# Minibinder edits against a pentapeptide repeat-containing protein

The target was a pentapeptide repeat-containing protein from an Anaerolineae bacterium.

Target sequence: MTGVTIFAYSDVLHLVNAAVGGRGGYNFSGKNLSGANLSLTNLIQADFRQANLTGAFLSGADLSFANFSWANLSEANLVRTNLRMAYLRYAYLSGADLFRANLTMADLRNADLTEAYLDEVNLRAAKYNHATKWPEDFDFRRSYAIYVD

Starting binder sequence: SNYTQEELKMILKFGIIDLVGEYTPKLKKVQEKVKDDKEKSKKFNKIIIEMKKKFKEILKEIPPELSEEINEEYLKKFKDLFEKSLKKAEKLL

Computed backbone of the complex, before any changes:
Amino acid sequence: MTGVTIFAYSDVLHLVNAAVGGRGGYNFSGKNLSGANLSLTNLIQADFRQANLTGAFLSGADLSFANFSWANLSEANLVRTNLRMAYLRYAYLSGADLFRANLTMADLRNADLTEAYLDEVNLRAAKYNHATKWPEDFDFRRSYAIYVD
Amino acid sequence: SNYTQEELKMILKFGIIDLVGEYTPKLKKVQEKVKDDKEKSKKFNKIIIEMKKKFKEILKEIPPELSEEINEEYLKKFKDLFEKSLKKAEKLL
Repeated sequence: MTGVTIFAYSDVLHLVNAAVGGRGGYNFSGKNLSGANLSLTNLIQADFRQANLTGAFLSGADLSFANFSWANLSEANLVRTNLRMAYLRYAYLSGADLFRANLTMADLRNADLTEAYLDEVNLRAAKYNHATKWPEDFDFRRSYAIYVD
Repeated sequence: SNYTQEELKMILKFGIIDLVGEYTPKLKKVQEKVKDDKEKSKKFNKIIIEMKKKFKEILKEIPPELSEEINEEYLKKFKDLFEKSLKKAEKLL
């Protein structure tokens, strides 16, 4: 590469945190965490951008405000997770088990939830758009999620 | 709005980070396409340097107390900056 670096993620995170304030979280961005057992952990505000969490065990974890943008959560166990206000834009959640997960106010725009298990999920005020992919058997129009484009 | 200041800060930060994640790959595609043309690469680098300078300037303008309206205003400013920079870069192709 002969050119200037556009944005390094760590630099952007540093600048944005300094400007806006608030708590930081654990940084797992880009990590390969496939199959990892993170059940029942406190992962509030954790950064999982572009992480590989395929088949990971996250049940009962507190993932509120976690950033999963572009993360691969395919077939992950997210049973009873707290994903309140989690950032899930462009996340891959195909086949993920979200039974009784709390997704209130989460951002699901462009997320892929095909074949995800959403029984008893709480999607109140979660955001979705035309690109969000829902499981075939799930009536997202009755979920209290909010269409935003 | 029922959001606390801490929640508004997190919403704004994730919104900014999401925009960076959306536009960085698009800009990298242009960078790759011009990398073997010295004049176009130099122009591309100038666009990126100016974009990063303006990004920092907008960050400094963010008020210490937030609202949903302020968050939307600043997210729009960042999006407009990235769109303008991408359009300038694409004109090099």

All structures and binding changes described here were predicted by a computational model, not measured.

## V20L

Binder V20, in helix 1, rested against target F7 and V12, and this edit lengthened it to leucine. The mutant ranked lower than the starting design, which remained the current lead. The model could not place it reliably on the target, so its contacts were unknown. The site may have lacked room for a longer, differently branched side chain.

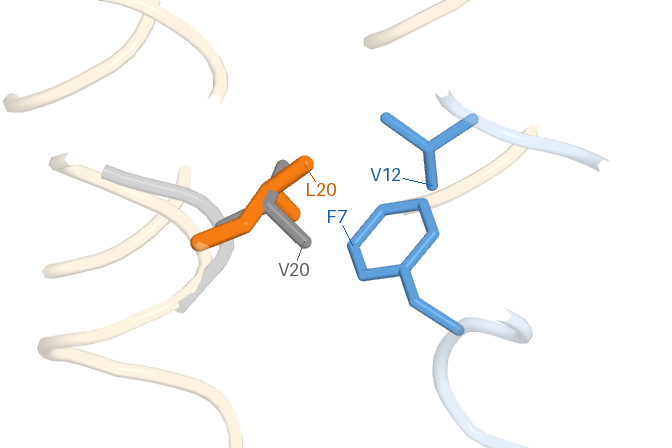
V20L laid over the earlier design's pose, with the old side chain in gray, the new one in orange, and target F7 and V12 in blue. Throughout, dashed lines are the polar contacts of just the one model drawn; the description keeps to bonds found in a majority of the models.

## F14Q

Glutamine replaced binder F14, a helix 1 residue whose ring lay against target N67 and Y87. Predicted affinity rose sharply, and the mutant became the current lead.

Q14 touched target N27 and hydrogen-bonded to its backbone. Nearby, binder M10, K13 and I17 gained contacts with target G25, Y26 and V12, respectively, while binder K13 stopped packing against target N17 and binder K52 left target F7. Trading a bulky ring for a slimmer amide probably let helix 1 settle against the target loop around Y26, where the backbone offered a polar partner.

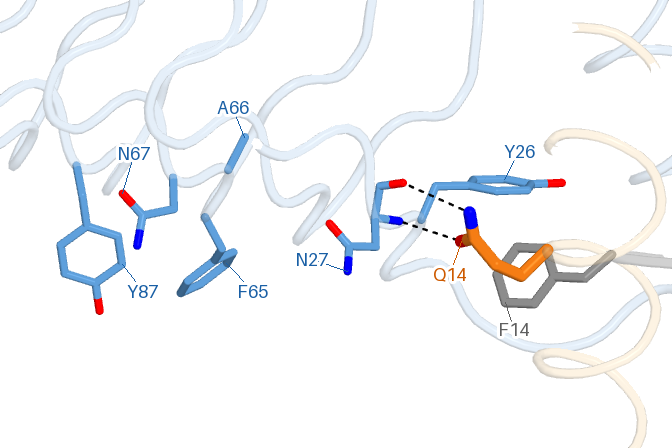
F14Q with target Y26, N27, F65, N67 and Y87.

## N45V

In helix 2, binder N45 touched target V4 and hydrogen-bonded to its backbone. Changing it to valine left the ranking about the same, and the edit was not kept. V45 still touched target V4, without the hydrogen bond, and binder F44 joined it there. Either the bond contributed little or the added nonpolar contact made up for it.

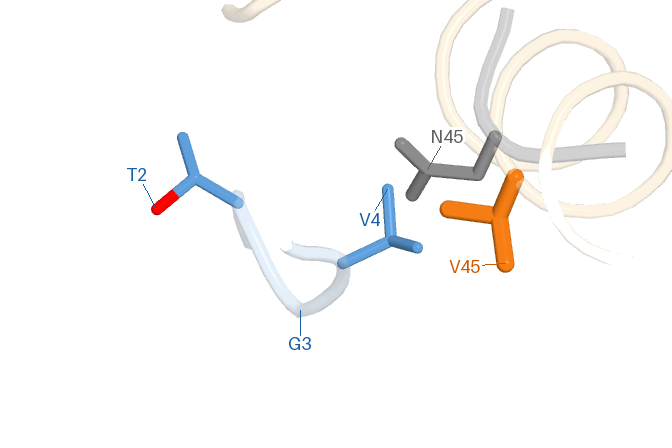
N45V beside target T2, G3 and V4.

## I48L

Binder I48, which sat against target V4 and I6 from helix 2, was changed to its isomer leucine. The calculation had no clear preference, so the current lead stood. L48 met the same partners. Binder E6 gained packing with target R23 and binder K52 regained target F7, while binder F44 lost target I6. Branching seemed to matter little at this size.

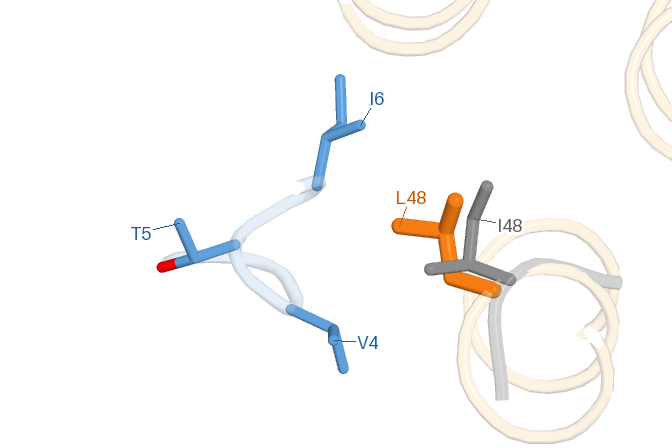
I48L with target V4, T5 and I6.

## F82R

This edit put arginine in place of binder F82, which reached from helix 3 to target F7. The modelled interaction got stronger, and the mutant, carrying F14Q+F82R, became the current lead.

R82 only grazed target F7 and V12, so its own contacts did not explain the gain. Elsewhere, binder V20 traded target F7 for Y9, the backbone of binder G21 hydrogen-bonded to that tyrosine, and binder Q31 met target I6. Binder T24 lost its contact with target I6, and binder K52 its hydrogen bond to that residue's backbone. Removing the ring may have let this stretch of the target fit helix 1 better.

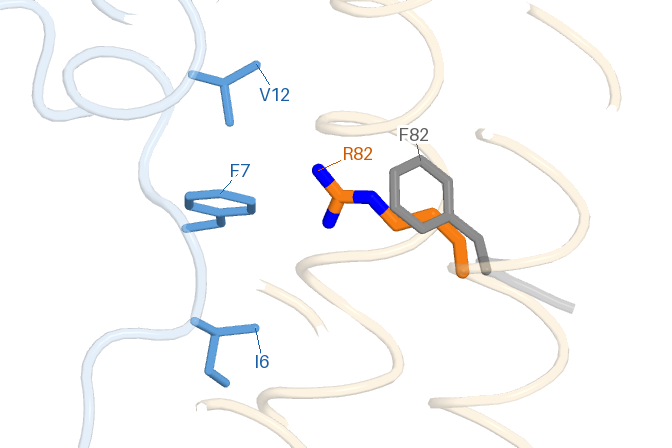
F82R with target I6, F7 and V12.

## K13Q

Binder K13, in helix 1, lay along target V16, V20 and Y26 and hydrogen-bonded to the backbone of target G21 and R23. Replacing it with glutamine was strongly disfavored by the calculation.

Q13 kept the packing partners but hydrogen-bonded to target Y26 instead of the loop backbone, and binder I17 lost target V12. Lysine probably suited the site because its long carbon chain could cover nonpolar surface while its charged tip reached backbone carbonyls. Glutamine is shorter and neutral.

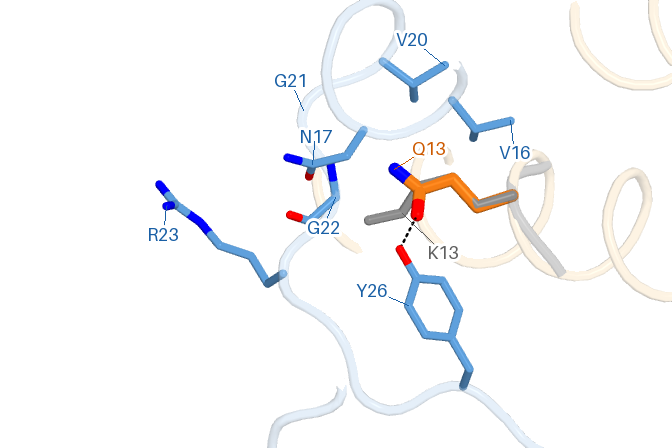
K13Q among target V16, V20, G21, R23 and Y26.

## I48F

Phenylalanine replaced binder I48, the helix 2 contact for target V4 and I6. This mutant ranked far below the current lead, and no dependable bound arrangement emerged. Since leucine had been tolerated, the likely problem was the size and rigidity of the ring.

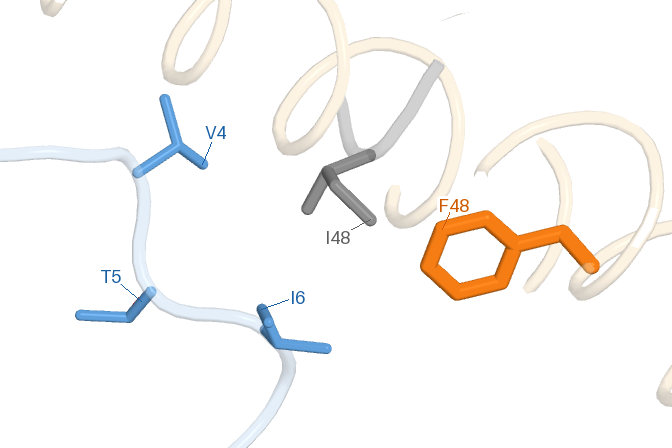
I48F laid over the earlier design's pose, near target V4, T5 and I6.

## Q14R

Binder Q14, which touched target N27 and hydrogen-bonded to its backbone, was changed to arginine. Predicted affinity fell steeply, and the binder's placement became uncertain. Arginine can also donate hydrogen bonds, but it is longer and charged. Both it and phenylalanine fared much worse than glutamine, suggesting that a modest, neutral polar group fitted this loop best.

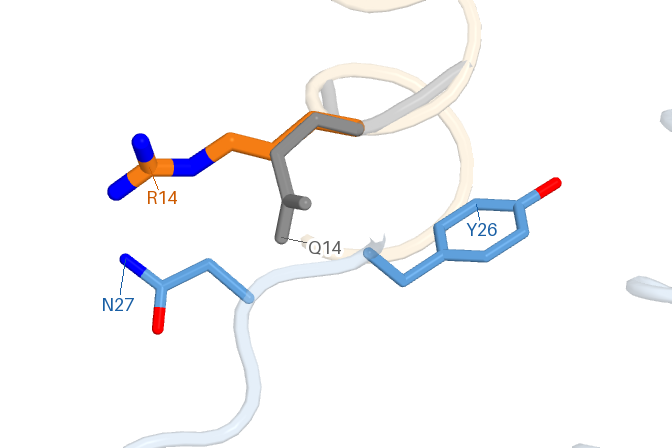
Q14R on the earlier design's pose, with target Y26 and N27.

## E6K

Near the start of helix 1, binder E6 touched target R23 and hydrogen-bonded to its backbone. Reversing the charge with lysine left predicted affinity essentially unchanged, and the current lead kept E6. K6 found no lasting partner on the target, and binder K13 also lost its bond to the backbone of target R23. These contacts with R23 therefore appeared dispensable.

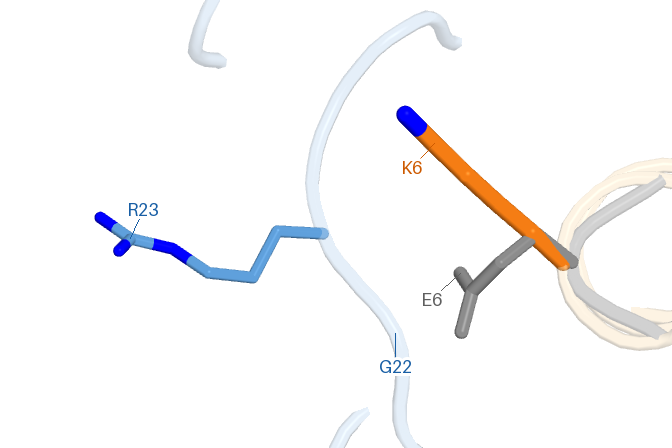
E6K beside target G22 and R23.

## K13W

Tryptophan took the place of binder K13, which covered target V16, V20 and Y26 and bonded to the backbone of target G21 and R23. The modelled interaction got much weaker. No reliable complex was predicted, but a broad, rigid indole would plausibly struggle to follow lysine's narrow path to the loop, and it carries no charge.

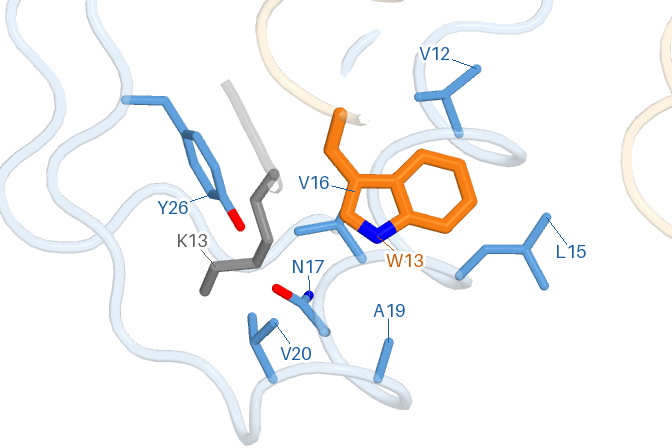
K13W with target V12, L15, V16, A19, V20 and Y26.

## G21I

Binder G21, in helix 1, hydrogen-bonded through its backbone to target Y9. With isoleucine there, the design ranked far lower and could not be docked with any certainty. Glycine lets a partner come right up to a helix backbone, and a branched side chain probably blocked that approach.

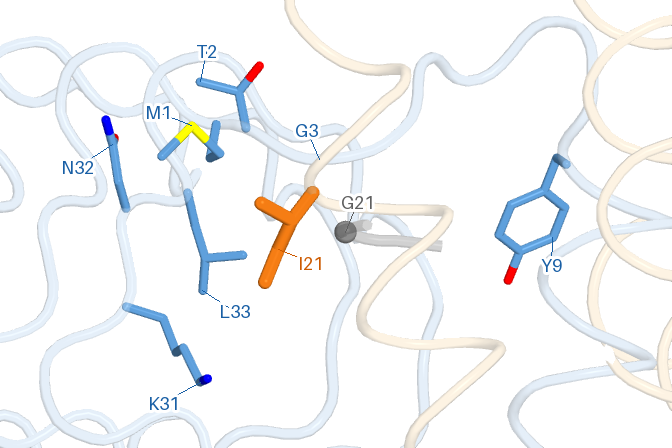
G21I with target residues including M1, Y9, K31 and L33.

## V20T

In the current lead, binder V20 nestled against target Y9 and V12. Threonine, which keeps valine's shape but swaps a methyl for a hydroxyl, was heavily disfavored by the calculation. The model gave no trustworthy contacts, though burying a hydroxyl in a nonpolar patch was a likely cost. Together with V20L, this suggested that the position needed to be both compact and hydrophobic.

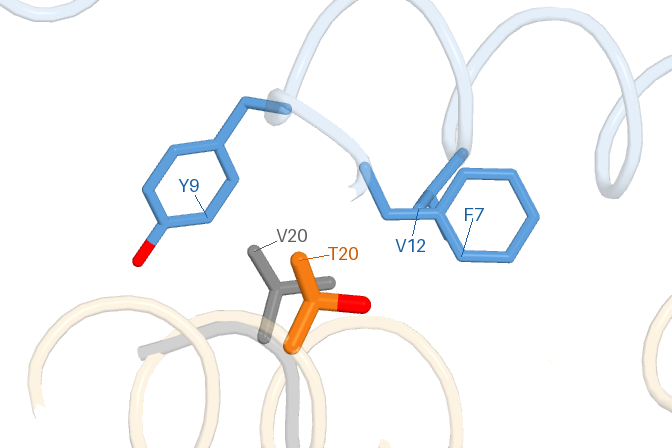
V20T laid over the earlier design's pose, with target F7, Y9 and V12.

## I17M

Binder I17, in helix 1, sat among target Y9, V12, L13, Y26 and F28. The methionine mutant ranked about level with the current lead and was not carried forward.

M17 touched the same cluster, which apparently accepted a flexible hydrophobic chain of similar size. Binder V20 and T24 gained contact with target A8, and binder R82 bonded to the backbone of target F7. These gains may have offset the loss of hydrogen bonds from binder G21 to target Y9 and from binder K52 to target T5.

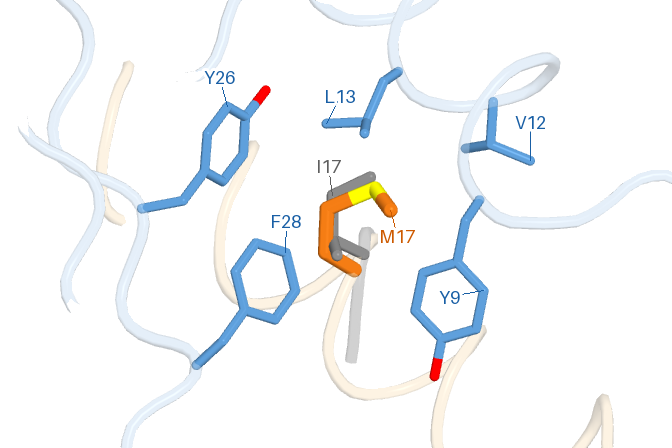
I17M among target Y9, V12, L13, Y26 and F28.

## K13D

Aspartate replaced binder K13, the link between target V16, V20 and Y26 and the neighboring loop backbone. A large fall in predicted affinity followed, with no well-defined complex. A short, negative side chain would be expected to cover less nonpolar surface and could not donate hydrogen bonds to the loop's carbonyls.

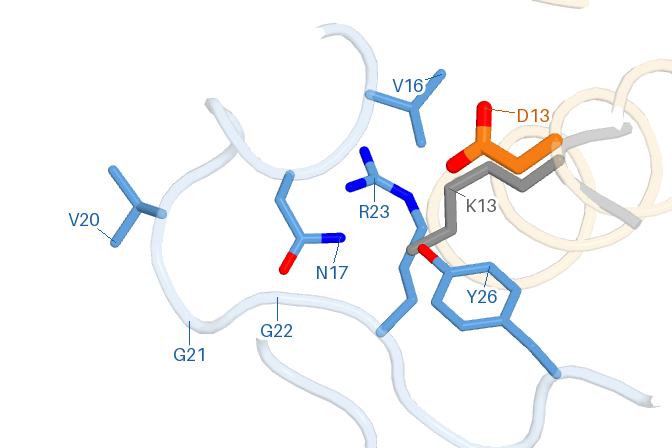
K13D with target V16, V20, G21, R23 and Y26.

## K13Y

Binder K13, with its stem against target V16, V20 and Y26 and its bonds to target G21 and R23, was changed to tyrosine. The mutant ranked far lower, and its position on the target was unresolved. As with tryptophan, a ring bearing a hydrogen-bond donor seemed a poor substitute for a flexible, positive chain.

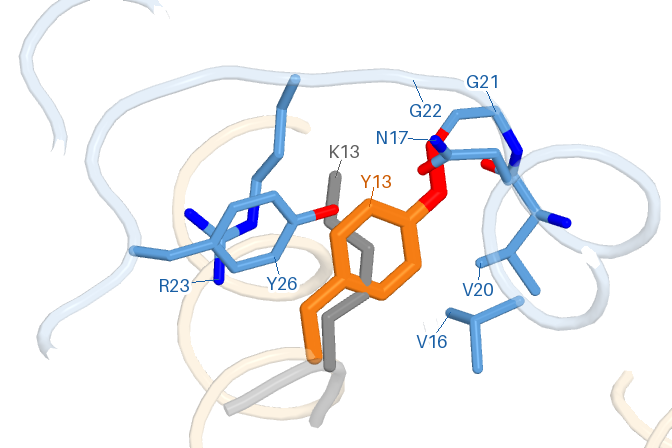
K13Y beside target V16, V20, G21, R23 and Y26.

## F14Q+F82R and what the predictions favored

The best design carried F14Q+F82R and ranked far higher than the start, with a confidently predicted interface.

Final binder sequence: SNYTQEELKMILKQGIIDLVGEYTPKLKKVQEKVKDDKEKSKKFNKIIIEMKKKFKEILKEIPPELSEEINEEYLKKFKDLREKSLKKAEKLL

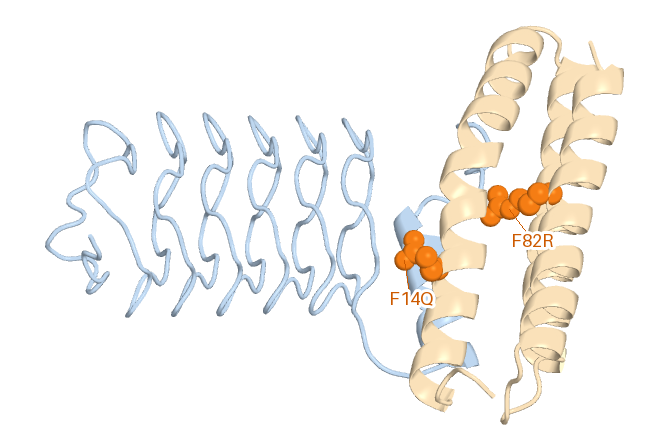
The whole final complex, with the target in pale blue, the binder in pale orange, and the side chains changed by F14Q+F82R as orange spheres.

Binder helix 1 carried much of the modelled interface, covering the target's helical stretch from Y9 to V20 and the loop that follows. From helix 2, binder I48, F55 and L59 together covered target V4, I6, F7, V12, L15, V16 and A19.

Facing the target loop, the predictions favored binder side chains that reached its backbone: lysine at 13 and glutamine at 14. Against the nonpolar surface, they favored isoleucine or methionine at binder position 17, valine at 20, and isoleucine or leucine at 48, with glycine at 21. Arginine was preferred to phenylalanine at 82, probably indirectly, while positions 6 and 45 tolerated the edits tried.

The calculation argued against rings at binder positions 13, 14 and 48, shorter neutral or acidic residues at 13, arginine at 14, a larger or more polar residue at 20, and bulk at 21.